Biochemist: The target is a NUDIX hydrolase from Hyphomicrobiales, possibly just one domain of it.

Its sequence is: MAALPLRLSEAGRPELLVVTSRETRRWIVPKGWPMKGLKDHKAAAIEALEEAGVRGTMLRRAAGHYSYWRRTRTDFRLTDVVAYALKVETVLAEWKEREQREARWANLLDAADLVADPELSTLIVRLPLDAKVMKFLGWKMPG

The starting 65-residue minibinder is: QKPVTEAERERLRKLTREEAIEALKEAIEEDDHFVMAELLEIQSKKGNAKIARKLVKKYLKRVMQ

In silico complex, binder last:
């Protein structure tokens, strides 16, 4: 599962927080494996806190999913990720992986250009068209 | 604008790549966000999202000003 950490900029436009992967330094979103006894949207919130230093309100409905090729020691595994929208309410000064990753807020179209995984890029481009996610964020498509 | 029905979704899945791009252009002209989002998802699952992403990004740059 993954978190899509979202906010409105000072100009009132949606932004997504992207982070670098630890080893290959490619732009991704906070993600991890399912956690025993925990719903996936709550597990995604923990990954956002640990990887990106943000807290907020999670939308329980998945915003989408994407697949990517995860590198292992010996091969690549096609890995499906379910992504959940996080409306960011708090940005921390210190968090678990602060020294291991870069973090960057970007408008959605720039974020789509930054991320390494093509299906994640497509999911990000689709976000402004998702009325439920955008209503959750408090943003409305202009006219 | 109305959510895409399952019957409409099945029709969109059966479109060729060229037909899907034309349908996307029509959805953009009509400001039909539901059809745009559905076509993006379908084409992504087929490995064909690059052109669709480009068209929707151009639309979004225009309307999100």
């Amino acid at each position: 599962m993954a978190a899509l950490p979202l906010r409105l900029s000072e100009a009132g436009r949606p932004e997504l927080l992207v982070v670098t992967s630890r080893e290959t330094r490619r732009w991704i979103v906070p993600k991890g494996w399912p956690m025993k006894g925990l719903k996936d949207h709550k597990a995604a919130a923990i990954e956002a806190l640990e990887e990106a230093g943000v807290r907020g309100t999670m939308l329980r409905r998945a915003a989408g999913h994407y697949s990517y090729w995860r590198r292992t020691r010996t091969d690549f595994r096609l890995t499906d990720v379910v992504a959940y929208a996080l409306k960011v309410e708090t940005v921390l000064a210190e968090w678990k992986e602060r020294e291991q990753r870069e973090a960057r807020w970007a408008n959605l179209l720039d974020a789509a250009d930054l991320v390494a995984d093509p299906e994640l890029s497509t999911l990000i481009v689709r976000l402004p068209l998702d009325a439920k996610v955008m209503k959750f964020l408090g943003w409305k498509m202009p006219g | 604008q109305k959510p895409v029905t399952e019957a409409e979704r099945e029709r969109l899945r059966k479109l060729t790549r060229e037909e899907a791009i034309e349908a996307l252009k029509e959805a953009i002209e009509e400001d039909d966000h539901f059809v745009m989002a559905e076509l993006l998802e379908i084409q992504s699952k087929k490995g064909n999202a690059k052109i669709a992403r480009k068209l929707v990004k151009k639309y979004l740059k225009r309307v999100m000003q």

Where do they meet?

Structural biologist: At a mostly helical patch of the target, where hydrophobic Leu109, Val125, Pro128, Leu129 and Met141 lie alongside polar Asp113, Glu119, Thr122 and Arg126. The binder covers it with helices 3 and 4 and its tail. All structures and binding outcomes here are computed, not measured at the bench.

Biochemist: Each variant builds on, and is compared with, the best design so far, the incumbent. What does Met36→Trp do?

Structural biologist: Met36, in helix 3, rests against target Leu129. The change is expected to hurt badly, leaving no reliable binding arrangement. The bulky indole probably cannot fit where flexible methionine does.

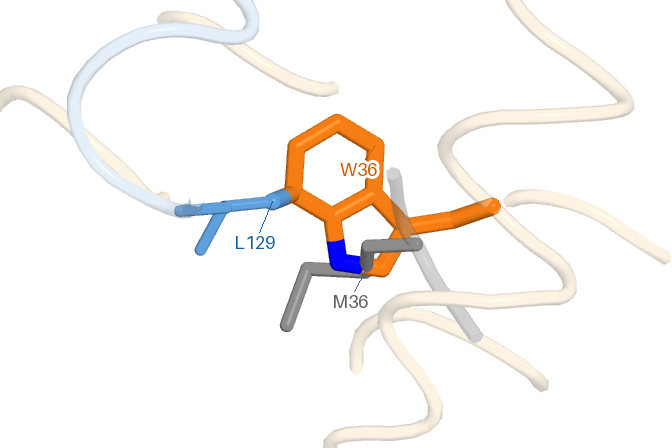
Met36→Trp beside target Leu129, with the old side chain gray, the new one orange and target residues blue. These views use one predicted model apiece and draw its polar contacts as dashes; only those that persist from model to model count as bonds in the text.

Biochemist: What about Leu60→Ala with Met64→Gln?

Structural biologist: Leu60, in helix 4, touches target Leu109, Val125 and Pro128; Met64, in the tail, meets target Pro128 and Trp139. The modelled interface deteriorates sharply, and the binder's placement becomes uncertain. Both changes remove hydrophobic surface, so either could be responsible.

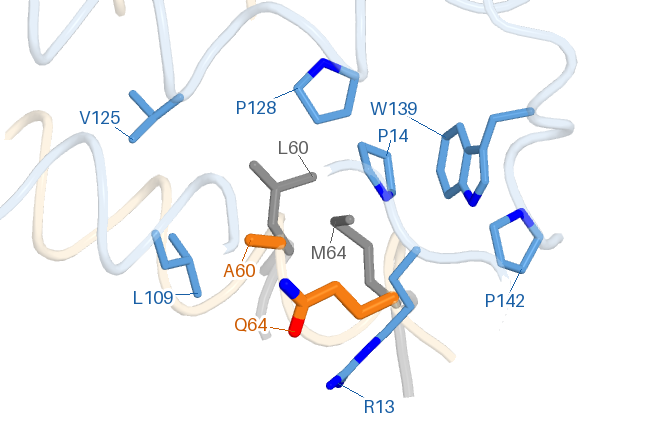
Leu60→Ala and Met64→Gln near target Leu109, Val125, Pro128 and Trp139.

Biochemist: And Glu41→Tyr with Lys57→Trp?

Structural biologist: Glu41, in helix 3, forms a salt bridge with target Arg126. Lys57, in helix 4, forms another with target Asp113 and touches Val125. The pair is predicted to diminish binding. Tyrosine hydrogen-bonds to target His65, tryptophan to the backbone of target Leu109, and binder Lys45 pairs with target Glu119. These gains apparently fail to offset losing the original bridges or accommodating large rings.

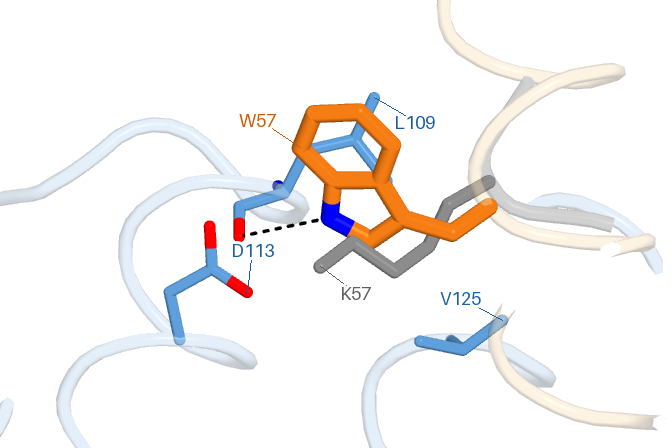
Lys57→Trp with target Leu109, Asp113 and Val125.

Biochemist: How about Ser44→Gln with Lys57→Met?

Structural biologist: Ser44, in helix 3, touches target Thr122, while Lys57 has its bridge to target Asp113. The modelled interface improves, making this the incumbent. Gln44 reaches target Glu119 and hydrogen-bonds to Thr122; Met57 lies against target Leu109 and Val125. Longer polar reach and added hydrophobic contact may outweigh the lost bridge, though neither change can be credited alone.

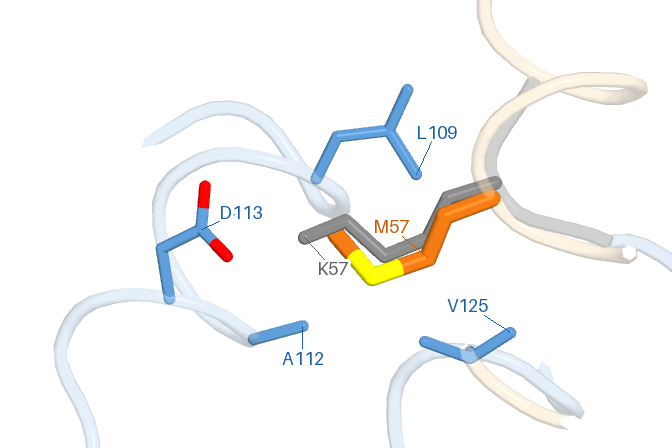
Lys57→Met with target Leu109, Ala112, Asp113 and Val125.

Biochemist: What happens with Asp32→Asn?

Structural biologist: Asp32 sits in a binder loop with no lasting target contact. Predicted binding is about the same. Asparagine finds no partner either, so this charge seems unimportant to the interface.

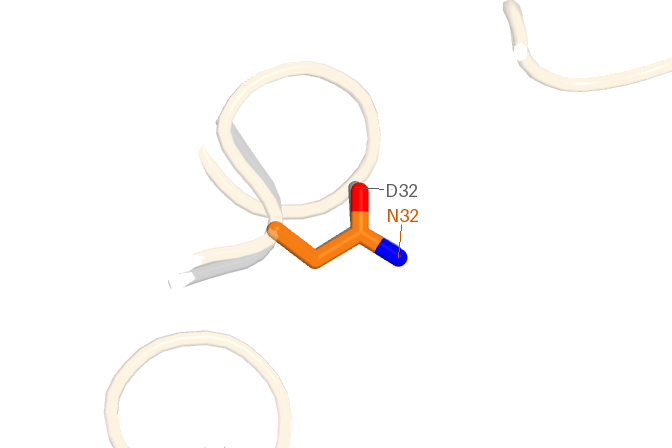
Asp32→Asn, with no target residue close enough to draw.

Biochemist: And Met57→Lys with Lys61→Arg?

Structural biologist: Both helix 4 residues touch target Leu109, and Met57 also meets target Val125. The modelled interface holds level, so the incumbent stays. Lys57 restores the bridge to target Asp113, and Arg61 keeps its predecessor's contact. A salt bridge and hydrophobic contact may be comparable options at position 57.

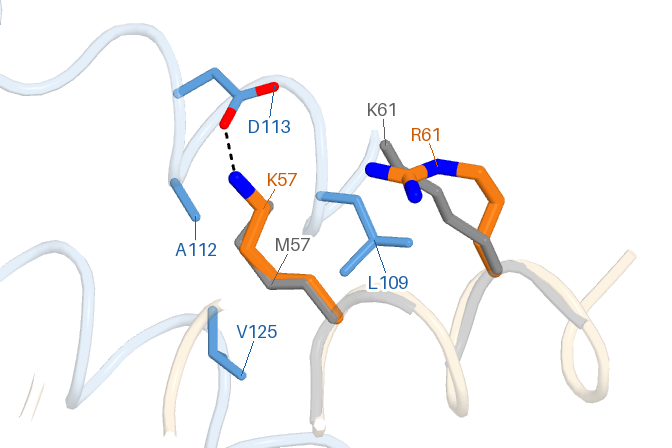
Met57→Lys and Lys61→Arg near target Leu109, Asp113 and Val125.

Biochemist: What of Met57→Leu with Leu60→Ala?

Structural biologist: Both old residues cover target Leu109 and Val125, with Leu60 also reaching target Pro128. This is predicted to diminish binding greatly, and no dependable arrangement emerges. Alanine at 60 recurs from an earlier setback, which suggests it leaves a hydrophobic gap, although Leu57 may contribute.

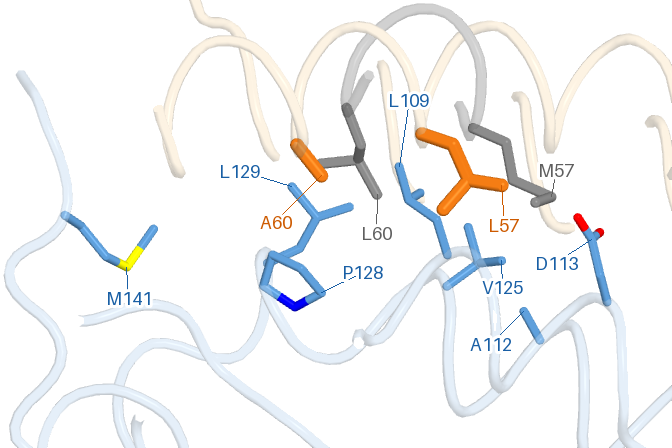
Met57→Leu and Leu60→Ala near target Leu109, Val125 and Pro128.

Biochemist: And Glu22→Ala?

Structural biologist: Glu22, in helix 2, does not consistently touch the target. The change is expected to make little difference, presumably because alanine stays out of the interface too.

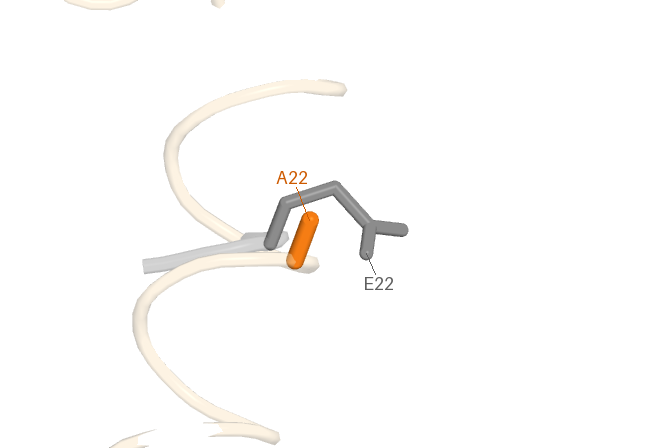
Glu22→Ala, with no target residue nearby.

Biochemist: What about Leu40→Gln with Leu60→Phe?

Structural biologist: Leu40, in helix 3, lies against target Thr122 and Arg126; Leu60 occupies the patch around target Val125. The modelled interface deteriorates severely, and the binder cannot be placed with confidence. Burying a polar amide, crowding in a ring, or both could explain it.

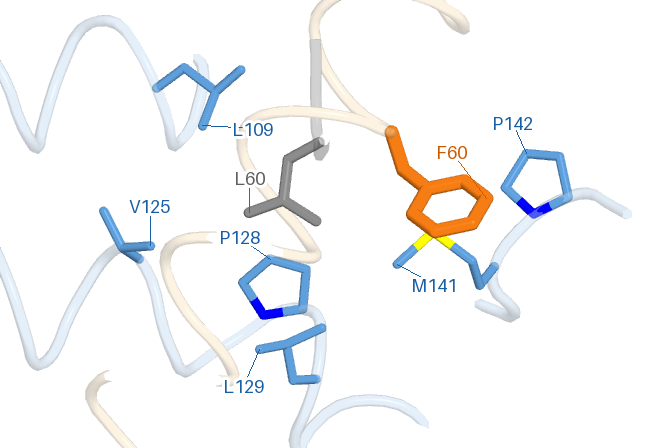
Leu60→Phe, laid onto the earlier design's pose, near target Leu109, Val125 and Pro128.

Biochemist: How does Arg53→His fare?

Structural biologist: Arg53, in helix 4, touches target Ser121, Thr122 and Val125, and hydrogen-bonds to Thr122 and the Pro118 backbone. Predicted binding hardly moves, so arginine stays. Histidine keeps all of these except the backbone bond, which may be why it suffices. Elsewhere, gains and losses seem to balance: binder Phe34 reaches target Ala131, for example, while binder Gln44 loses its hydrogen bond.

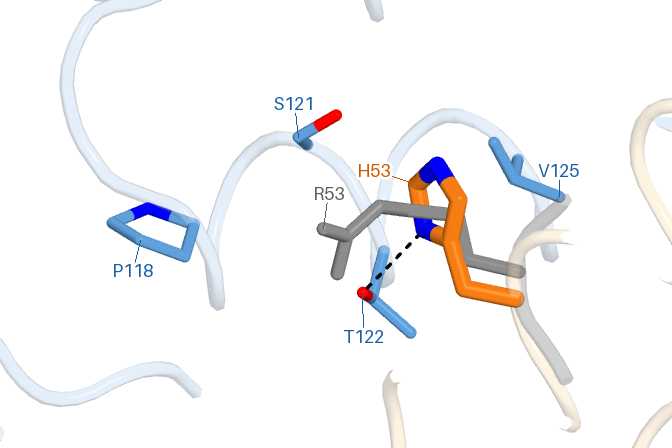
Arg53→His with target Pro118, Ser121, Thr122 and Val125.

Biochemist: And Lys61→Glu?

Structural biologist: Lys61 leans on target Leu109. Reversing the charge is expected neither to help nor to hurt. Glutamate keeps the contact, suggesting that it depends on the side chain's carbon stem.

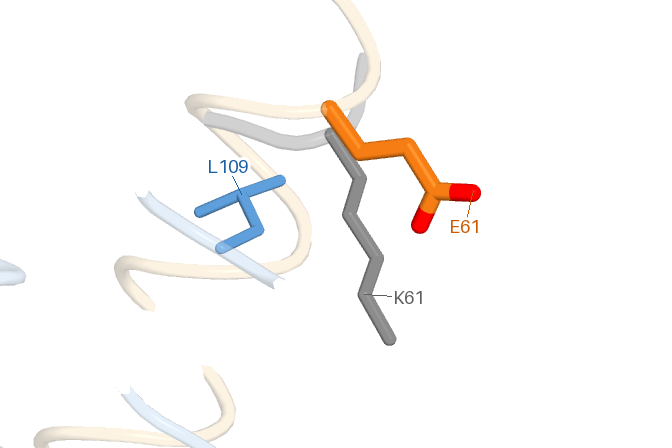
Lys61→Glu beside target Leu109.

Biochemist: What about Glu41→Val with Lys61→Arg?

Structural biologist: In the incumbent, Glu41 touches target Arg126 without a steady salt bridge, and Lys61 touches target Leu109. The pair is predicted to boost binding and is carried forward. Both new residues keep the same partners. Valine may suit the hydrocarbon portion of target Arg126; Arg61 appears in an earlier neutral pair, but its contribution here cannot be excluded.

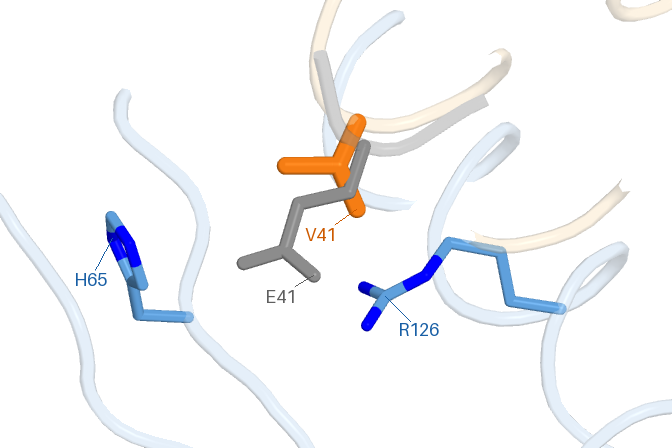
Glu41→Val with target His65 and Arg126.

Biochemist: And Gln65→Asn?

Structural biologist: The binder's terminal Gln65 only grazes target Arg13. The modelled interface is essentially unchanged. The shorter amide also just brushes that arginine, probably too lightly to matter.

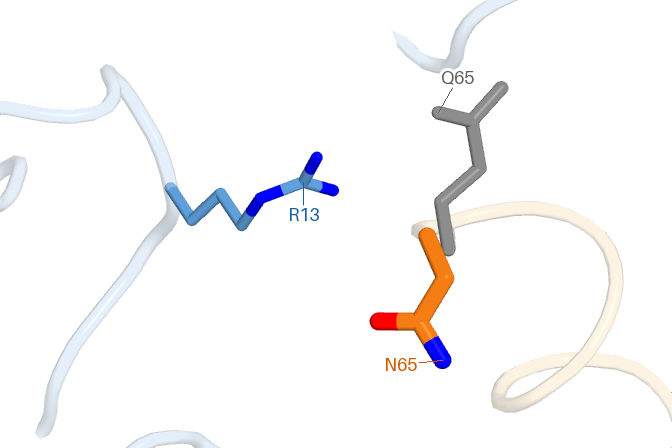
Gln65→Asn beside target Arg13.

Biochemist: What does Lys58→Ala do?

Structural biologist: Lys58 is in helix 4 but has no regular target partner. Predicted binding stays level. Alanine has none either, so the long side chain appears dispensable.

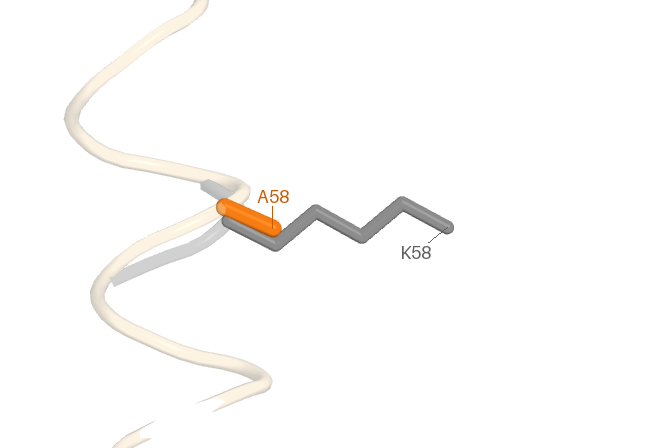
Lys58→Ala, with no target residue within drawing range.

Biochemist: How about Arg53→Lys with Leu60→Phe?

Structural biologist: Arg53 hydrogen-bonds to target Pro118 and Thr122, and Leu60 meets target Leu109, Val125 and Pro128. Together the changes are expected to hurt greatly. Lysine bonds to target Ser121 instead. Phenylalanine adds target Leu129 and Met141, but binder Val63 loses target Met141 and binder Met64 loses target Pro14. The ring may displace its neighbours, and the altered hydrogen bonding may also cost something.

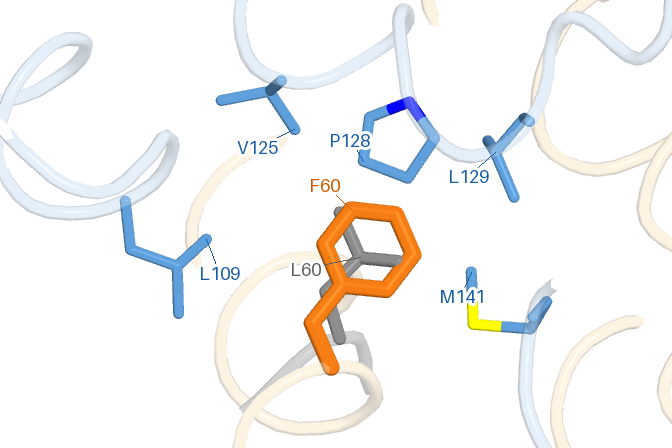
Leu60→Phe with target Leu109, Val125, Pro128, Leu129 and Met141.

Biochemist: And Lys14→Ala?

Structural biologist: Lys14, in helix 1, makes no sustained contact with the target. The modelled interface is much as before, likely because alanine is equally uninvolved.

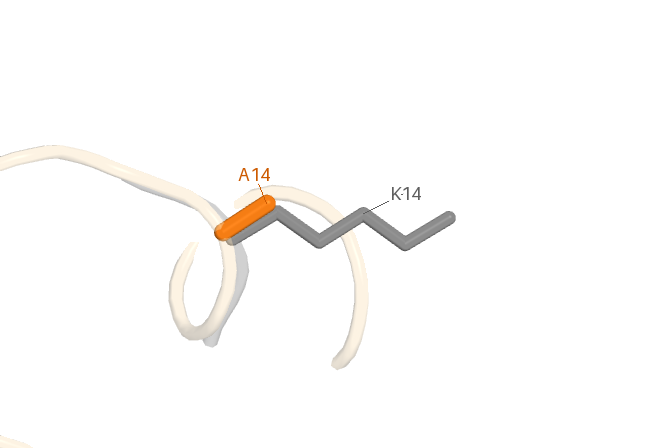
Lys14→Ala, with no target residue close by.

Biochemist: What of Arg53→Leu with Leu60→Ile?

Structural biologist: Arg53 spans target Pro118, Ser121, Thr122 and Val125, and Leu60 shares that valine. This is predicted to diminish binding sharply. Leu53 retains only target Val125, while Ile60 trades it for target Leu129. Lost hydrogen bonds and isoleucine's different branching are both plausible causes.

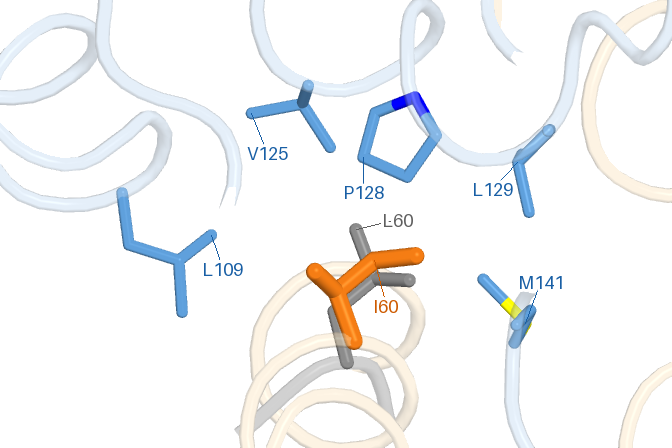
Leu60→Ile with target Leu109, Val125, Pro128 and Leu129.

Biochemist: And Gln43→Met?

Structural biologist: Gln43, in helix 3, has no persistent target contact. The change is expected to help, and it joins the incumbent. Methionine has no such contact either, so the contacts do not explain the gain. It might steady the binder's own helices.

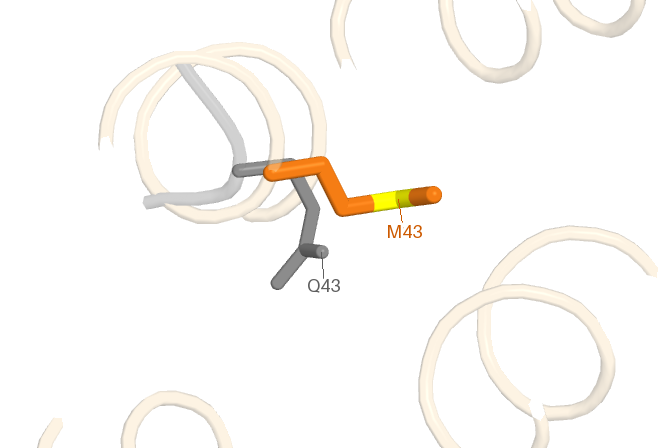
Gln43→Met, with no target residue near enough to show.

Biochemist: What about Arg53→Met with Arg61→Phe?

Structural biologist: Arg53 has its hydrogen bonds to target Pro118 and Thr122; Arg61 rests on target Leu109. The modelled interface deteriorates. Phe61 keeps that leucine contact, and Met53 still touches target Ser121, Thr122 and Val125, but without hydrogen bonds. Their loss is a likely cause, though phenylalanine may share the blame.

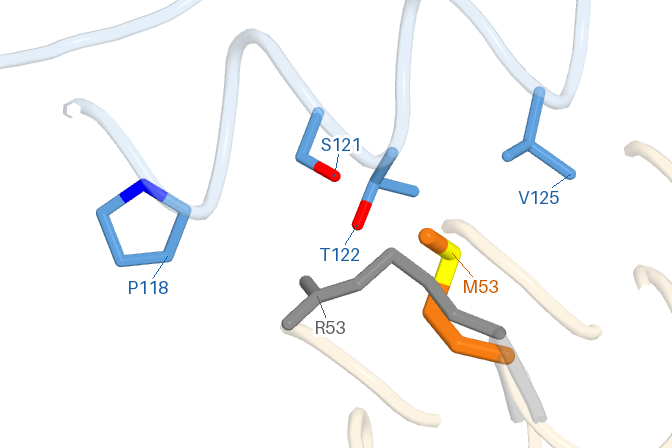
Arg53→Met with target Pro118, Ser121, Thr122 and Val125.

Biochemist: Which design comes out best overall?

Structural biologist: The one carrying Glu41→Val, Gln43→Met, Ser44→Gln, Lys57→Met and Lys61→Arg. Its interface is confidently modelled, and its predicted binding is far better than the starting design's.

Its sequence is: QKPVTEAERERLRKLTREEAIEALKEAIEEDDHFVMAELLVIMQKKGNAKIARKLVMKYLRRVMQ

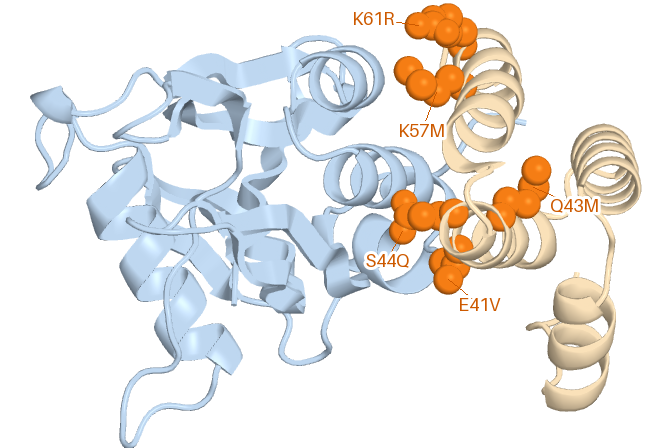
The final complex, with the target pale blue, the binder pale orange and side chains that differ from the start as orange spheres.

Biochemist: So what does this target want from a binder?

Structural biologist: The predictions favor a closely fitted hydrophobic centre: binder Met36 against target Leu129, Leu60 against target Leu109 and Pro128, and probably the binder's Leu40 and Met64 in support. Every variant replacing Leu60 fares far worse, although each carries a second change.

Beside that centre, they favor a side chain at 53 that hydrogen-bonds to target Thr122, as arginine and histidine do. Gln44 with Met57, and Val41 with Arg61, are favored as pairs, and Met43 for reasons that remain unclear. Position 57 also seems to accept lysine, and 61 either charge. The predictions argue against tryptophan at 36, aromatics at 41 and 57 together, a nonpolar residue at 53, and shrinking, enlarging or rebranching Leu60.